Q: The target is a DUF4325 domain-containing protein from Companilactobacillus.

Target sequence: MKKIVIQKVINNSLAVNTEQGKMVFTVINEALNHGEKITIDFTGLSTITTAFLNLSIGRLYQMNTQEELKERINVDLSTLSLYQQEKLQRVIDNVKVKIDDEKLNEG

Starting nanobody, numbered sequentially: QVQLVESGGGLVQPGRSLRLSCAASGYSNDIFIMAWYRQAPGKQRELVASILDPNSINYADSVKGRFTISRDNGKNTVYLQMNSLKPEDTAVYYCNVAAKRYWGQGTQVTVSS

A model of the two together, with the target as the first chain:
Amino acid sequence: MKKIVIQKVINNSLAVNTEQGKMVFTVINEALNHGEKITIDFTGLSTITTAFLNLSIGRLYQMNTQEELKERINVDLSTLSLYQQEKLQRVIDNVKVKIDDEKLNEG
Amino acid sequence: QVQLVESGGGLVQPGRSLRLSCAASGYSNDIFIMAWYRQAPGKQRELVASILDPNSINYADSVKGRFTISRDNGKNTVYLQMNSLKPEDTAVYYCNVAAKRYWGQGTQVTVSS
Repeated sequence: MKKIVIQKVINNSLAVNTEQGKMVFTVINEALNHGEKITIDFTGLSTITTAFLNLSIGRLYQMNTQEELKERINVDLSTLSLYQQEKLQRVIDNVKVKIDDEKLNEG
Repeated sequence: QVQLVESGGGLVQPGRSLRLSCAASGYSNDIFIMAWYRQAPGKQRELVASILDPNSINYADSVKGRFTISRDNGKNTVYLQMNSLKPEDTAVYYCNVAAKRYWGQGTQVTVSS
């Protein structure tokens, strides 16, 4: 199981913008495309915003089935504060809303 | 509407075990964080354990190695197996869904001689 440490990917303790989110998503997605099981590690981050999470973690849930992600991704909750876990849950919830909106627009 | 049904609390002697359960229904997303919190008299409510999936779990330091959080296969029921109970574990235990959005009514756990 490959560990992806976000702080090391973005070389910053502040995970706050969409460019950082895209960097992290690319690393995770490439590992998934190579059939790897991964752990997402939030150690060393002092700030995490929903802007960052939407384009890193939220995008993974948007592009993959939930059954696939449960089998291949470990989100290390021990590296997140309770407040950060609340942000993560909001991001996951919002993915469902975005998918529904896209389906309506396609009709 | 989200509904939480808690069970399993009680009075036990130190060193014994209890198993709490919480059934959640009505949540619209299959992926959500469930947690147990506890509140002792005169103290703030504190996290005991949280789970997103079997590989994504967090414990408070005070309960590591003694408590185990788990979730039924594909069901929205979470359990807290509490082993080696101590008097300081005495509290009302609350089930939480979606990281503080939805709470149960609480179940009392009392550990005393």

All structures and binding effects here are computed estimates that experiments would need to confirm.

In the binder's CDR2, Ser56 hydrogen-bonds to the target's Asn74 and Val75 backbone and lies against Val75 and Leu77, while Ile57 grazes Leu77 and Ser78. Would serine 56 to arginine with isoleucine 57 to tyrosine make the binder better?

A: Probably not; it looks worse, and no reliable binding position emerges. Either larger side chain might crowd the target.

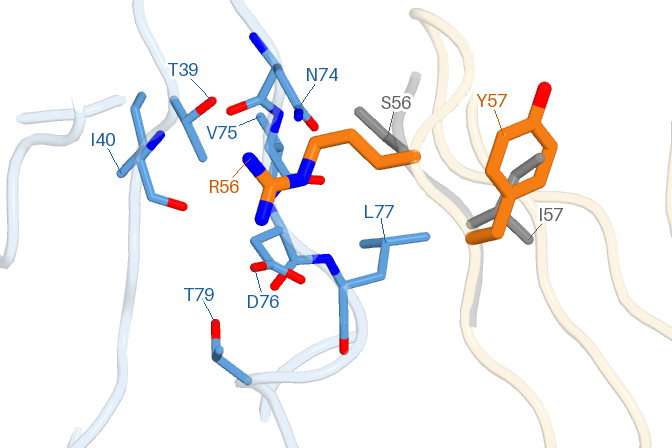
Serine 56 to arginine and isoleucine 57 to tyrosine, overlaid on the earlier pose near target Asn74 to Leu77, with old side chains gray, new ones orange and target residues blue. The close-ups each come from a single predicted structure, whose polar contacts are dashed; the description keeps to bonds found in a majority of the models.

Q: What is the expected effect of serine 56 to arginine alone?

A: It is expected to diminish binding, and the placement is again uncertain. Long, charged arginine probably cannot reproduce serine's short reach to the target backbone.

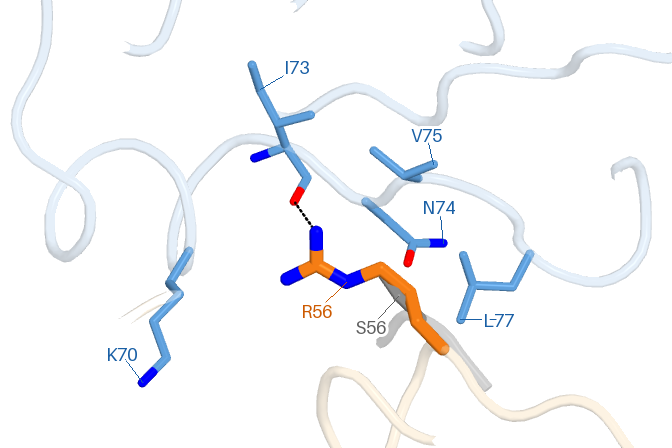
Serine 56 to arginine near target Asn74, Val75 and Leu77.

Q: The binder's Asn29, in CDR1, hydrogen-bonds to the target's Gln66 and Asp93. Is asparagine 29 to arginine predicted to bind more strongly?

A: Yes, it appears to, and it becomes the current lead. Arg29 gives up Gln66 but rests against Asp93 and hydrogen-bonds to its backbone. Positive charge may suit that acidic neighbor, although no salt bridge appears.

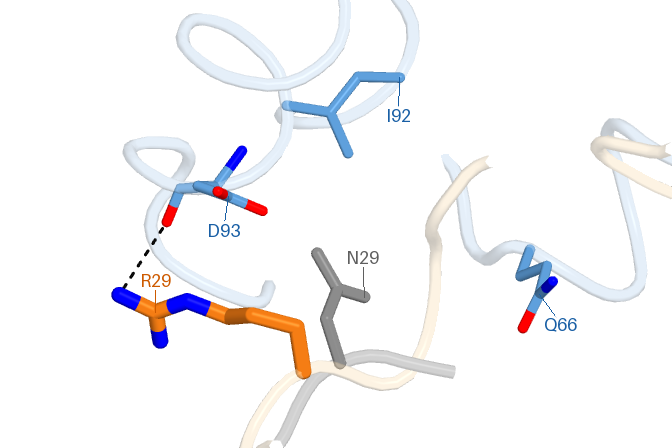
Asparagine 29 to arginine near target Gln66, Ile92 and Asp93.

Q: The binder's Val97, in CDR3, has no consistent target contact. Would valine 97 to isoleucine be preferred over the current lead?

A: No, the current lead is predicted to bind better. This design cannot be placed reliably, and the contacts do not explain why.

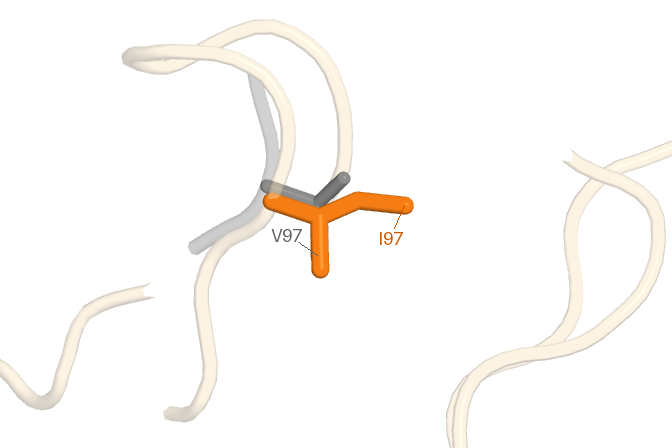
Valine 97 to isoleucine, with no target residue close enough to draw.

Q: The binder's Asn58, in CDR2, touches the target's Ser78; in CDR3, Ala98 touches Gln89, and Ala99 touches Gln85 and Glu86. Would asparagine 58 to alanine, alanine 98 to proline and alanine 99 to glycine together improve it?

A: Probably yes, by a large margin, so all three carry forward. Ala58 meets the target's Leu77 and Ser78, Pro98 meets Glu86, and Gly99 only brushes Glu86. The binder's Ile33 trades Gln85 for Leu88, Leu47 gains Leu82, and Ser50 hydrogen-bonds to Gln85, while Tyr27 and Ile31 lose hydrogen bonds to Asp93 and Gln89. A trimmer CDR2 and reshaped CDR3 may seat the binder better, but no single mutation can take the credit.

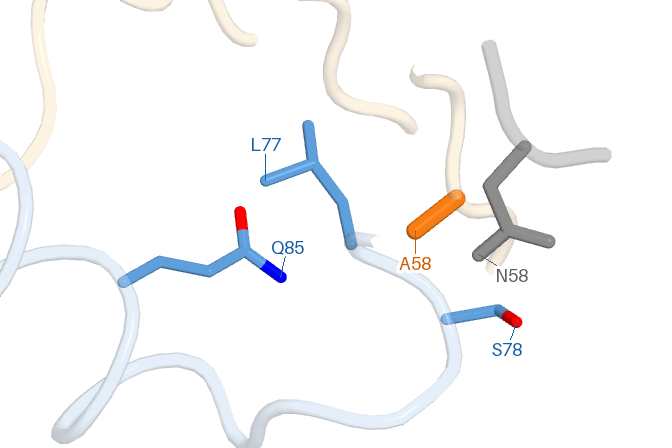
Asparagine 58 to alanine near target Leu77, Ser78 and Gln85.

Q: The binder's Asp53, in CDR2, lies against the target's Lys70. In CDR3, Lys100 forms a salt bridge with Asp93, and Arg101 has no lasting contact. What should aspartate 53 to leucine, lysine 100 to tyrosine and arginine 101 to aspartate do together?

A: They are expected to diminish binding greatly. Leu53 touches the target's Leu69 and Lys70, Tyr100 hydrogen-bonds to Asp93, and Asp101 makes no regular contact. Losing charge complementarity with Lys70 and Asp93 is a plausible cause, though the effects cannot be separated.

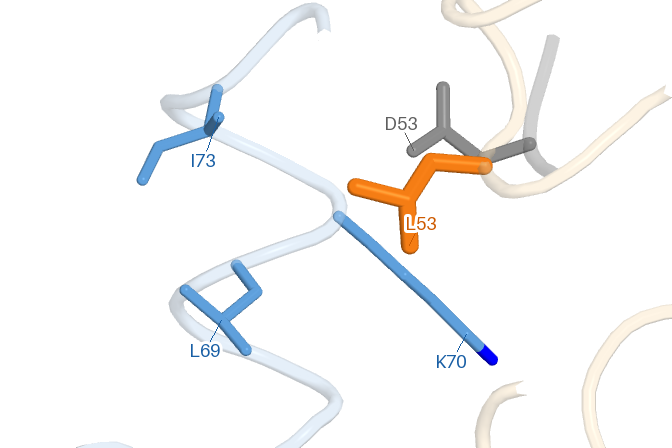
Aspartate 53 to leucine near target Leu69, Lys70 and Ile73.

Q: The binder's Val97 now rests against the target's Gln89. Is valine 97 to asparagine predicted to bind more strongly?

A: No, it appears to bind much more weakly. Asn97 loses the contact, although the binder's Ile33 now leans on Gln89. A branched nonpolar side chain probably supports this part of CDR3 better than a polar amide.

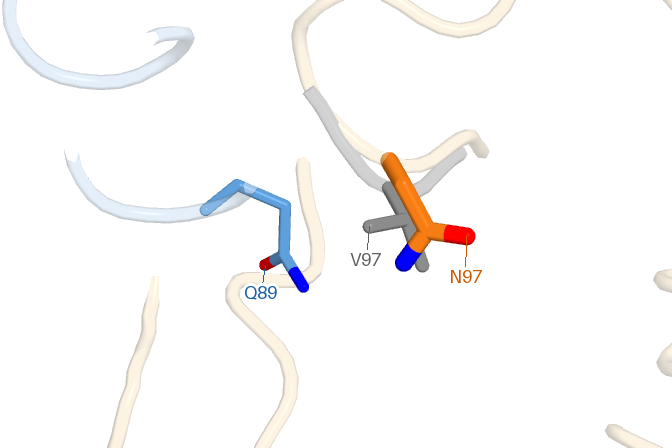
Valine 97 to asparagine near target Gln89.

Q: The binder's Ser56 still touches the target's Val75 and hydrogen-bonds to its backbone. Would serine 56 to leucine be preferred?

A: No, the current lead is predicted to bind far better, and this design finds no dependable position. Leucine adds bulk and removes the hydroxyl that probably anchors CDR2.

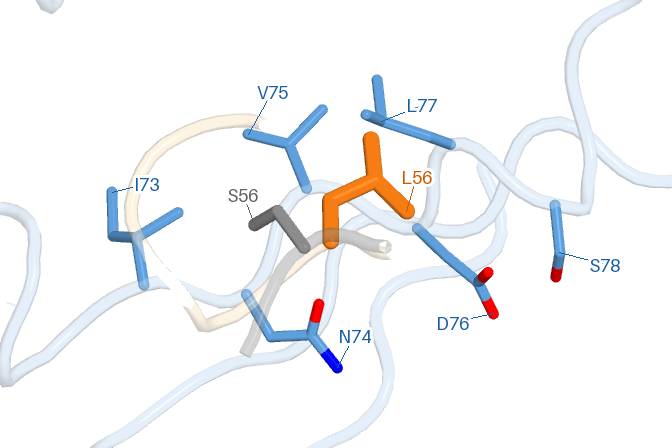
Serine 56 to leucine, overlaid on the earlier pose near target Ile73 to Ser78.

Q: The binder's Ser28, in CDR1, has no stable contact, Ala58 meets the target's Leu77 and Ser78, and Gly99 skims Glu86. Would serine 28 to threonine, alanine 58 to asparagine and glycine 99 to serine help?

A: Probably not; the design looks much worse, with an uncertain placement. Enlarging positions 58 and 99 may undo the earlier fit, but Thr28 could also contribute.

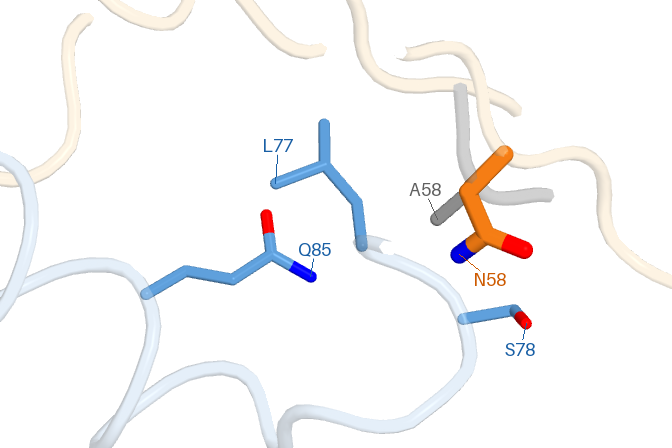
Alanine 58 to asparagine near target Leu77, Ser78 and Gln85.

Q: The binder's Asn55 touches the target's Asn74 and hydrogen-bonds to it through its backbone, while Ser56 holds Val75. What is expected from asparagine 55 to leucine with serine 56 to valine?

A: A large predicted loss of binding, with no trustworthy arrangement. Valine cannot make serine's side-chain hydrogen bond, which may be the cause, though Leu55 is not tested alone.

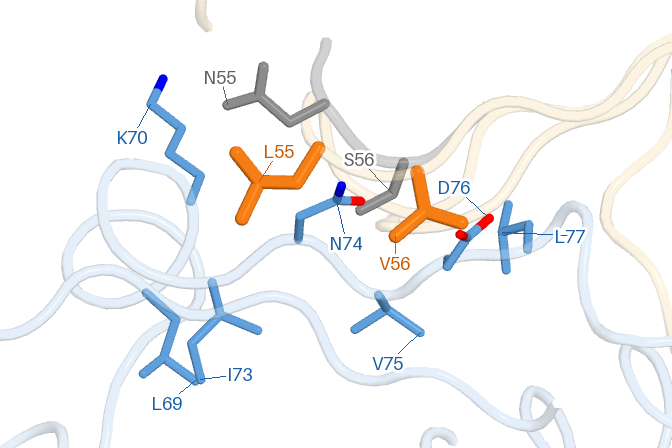
Asparagine 55 to leucine and serine 56 to valine, overlaid on the earlier pose near target Asn74 and Val75.

Q: The binder's Tyr27, in CDR1, currently has no persistent contact, unlike Ser56 on the target's Val75. Is tyrosine 27 to glutamate with serine 56 to alanine predicted to bind more strongly?

A: No, it appears far weaker. Glu27 finds no steady partner, and Ala56 touches Val75 without the hydrogen bond. This suggests that smallness is not enough at 56, although glutamate's charge may also hurt.

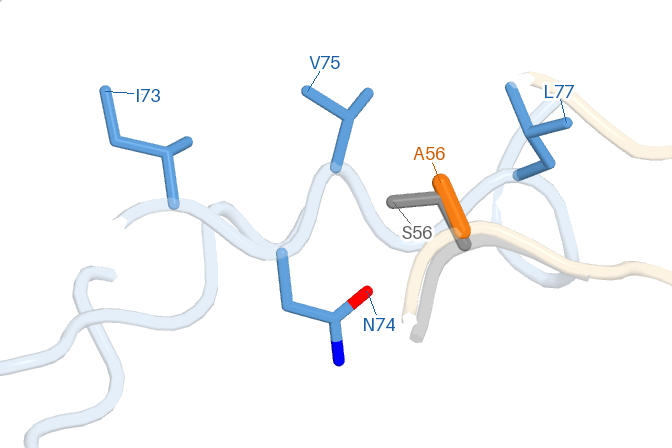
Serine 56 to alanine near target Asn74, Val75 and Leu77.

Q: The binder's Ile31, in CDR1, nestles against the target's Tyr61, Gln66 and Ile92. Would isoleucine 31 to glutamine be preferred?

A: No, the current lead is predicted to bind much better. Gln31 still touches Tyr61 and Ile92, hydrogen-bonds to Lys96, and uses its backbone to bond with Gln66 and Gln89. Those bonds apparently cannot replace isoleucine's fit on a largely hydrophobic patch.

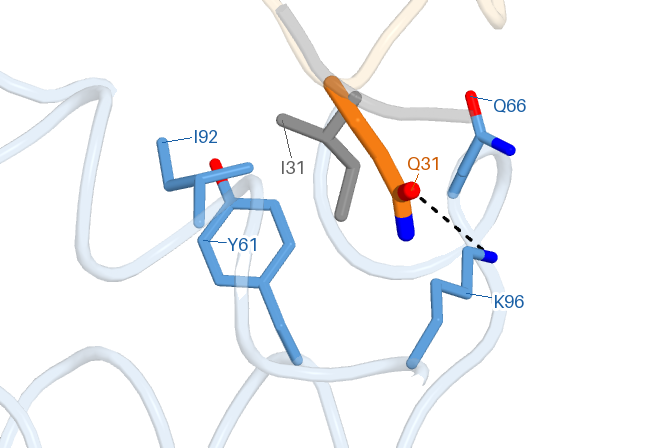
Isoleucine 31 to glutamine near target Tyr61, Gln66, Ile92 and Lys96.

Q: The binder's Ile33, also in CDR1, contacts the target's Leu77 and Leu88, and its backbone hydrogen-bonds to Gln89. Would isoleucine 33 to serine make the binder better?

A: Probably not; it looks far worse and cannot be positioned reliably. Small, polar serine likely leaves a gap against those leucines.

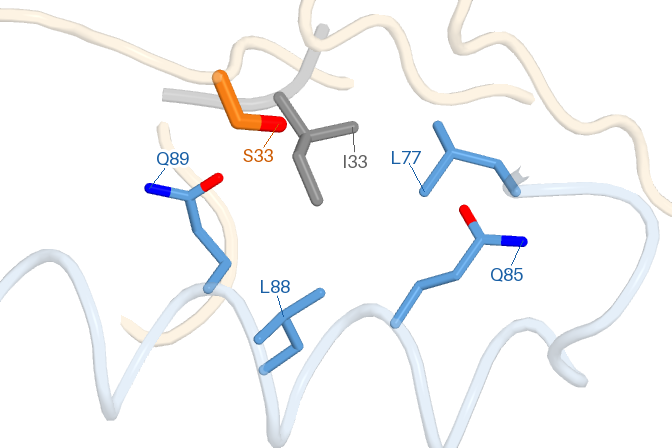
Isoleucine 33 to serine near target Leu77, Leu88 and Gln89.

Q: The binder's Asp30, in CDR1, forms a salt bridge with the target's Lys96. What is the expected effect of aspartate 30 to asparagine?

A: It is expected to enhance binding, and it joins the current lead. Asn30 loses the salt bridge and only grazes the target's Gln66, but the binder's Tyr27 regains its hydrogen bond to Asp93. Removing the negative charge may let CDR1 settle better near that aspartate.

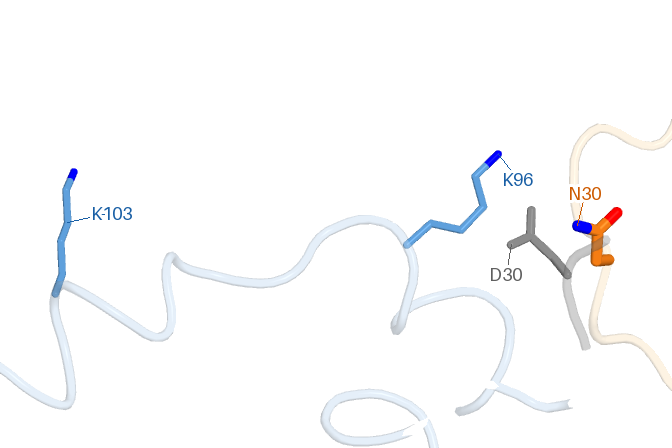
Aspartate 30 to asparagine near target Lys96 and Lys103.

Q: The binder's Ala58 sits against the target's Leu77 and Ser78, and Val97 against Gln89. Is alanine 58 to glycine with valine 97 to isoleucine predicted to bind more strongly?

A: Yes, it appears to, and both mutations are kept. Gly58 makes only light contact, and Ile97 retains Gln89. The binder's Ile57 and Tyr59 gain backbone hydrogen bonds to Leu77 and Ser78, and Pro98 reaches Gln85, while Leu52 and Asn55 stop resting on Val75 and Asn74. Glycine may let the backbones approach. Ile97 fared worse alone in an earlier lead, so its contribution is unclear.

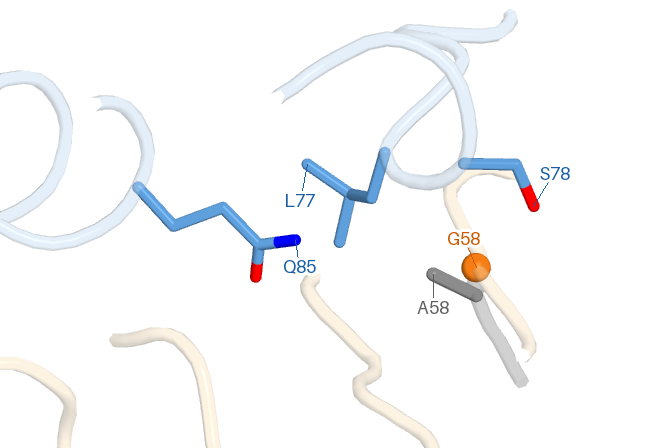
Alanine 58 to glycine near target Leu77, Ser78 and Gln85.

Q: In the binder's CDR2, Ser50 hydrogen-bonds to the target's Gln85, and Tyr59's backbone bonds to Ser78. Would serine 50 to asparagine with tyrosine 59 to glycine be preferred?

A: No, the current lead is predicted to bind far better. Asn50 keeps the Gln85 bond and touches Leu77, but Gly59 loses its hold. The binder's Leu47 also loses Leu82, and Leu52 and Ile57 lose backbone bonds to Gln66 and Leu77. Crowding at 50 or flexibility at 59 could unsettle CDR2.

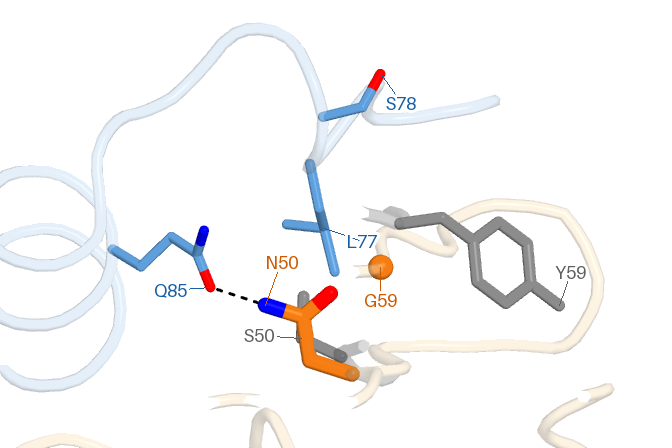
Serine 50 to asparagine and tyrosine 59 to glycine near target Leu77, Ser78 and Gln85.

Q: Which design is best overall?

A: The one carrying Arg29, Asn30, Gly58, Ile97, Pro98 and Gly99. It is predicted to bind far better than the start, with a confidently modelled interface.

Its sequence is: QVQLVESGGGLVQPGRSLRLSCAASGYSRNIFIMAWYRQAPGKQRELVASILDPNSIGYADSVKGRFTISRDNGKNTVYLQMNSLKPEDTAVYYCNIPGKRYWGQGTQVTVSS

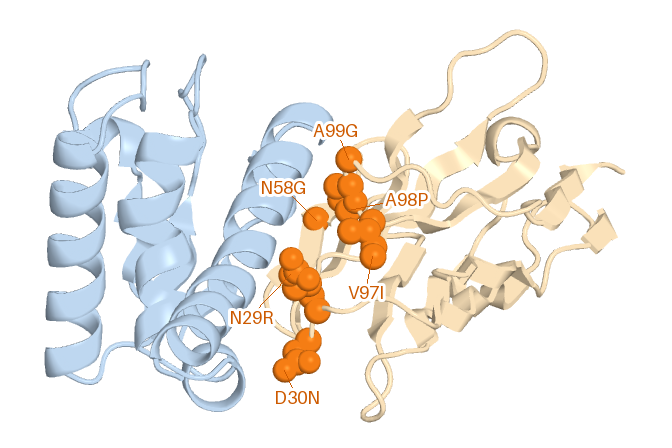
The final complex, with the target pale blue, the binder pale orange and changed side chains as orange spheres.

Q: What does this target want from a binder?

A: The predictions favor hydrophobic side chains at binder positions 31 and 33, against the target's Tyr61 and Ile92 and its Leu77 and Leu88, with framework Tyr37 and Leu47 covering Leu82. In CDR2, they favor Ser56 bonding to the Val75 backbone, Ser50 bonding to Gln85, and a tiny residue at 58, where the neighboring backbone meets Leu77 and Ser78.

Around the target's Asp93, the favored binder has Tyr27, Arg29, Lys100 and a neutral residue at 30. In CDR3, it has a branched nonpolar residue at 97, followed by Pro98 and Gly99, though that pair is supported only in combination with other mutations.

The predictions argue against replacing Ser56, or putting polar side chains at 31, 33 or 97, even when doing so adds hydrogen bonds.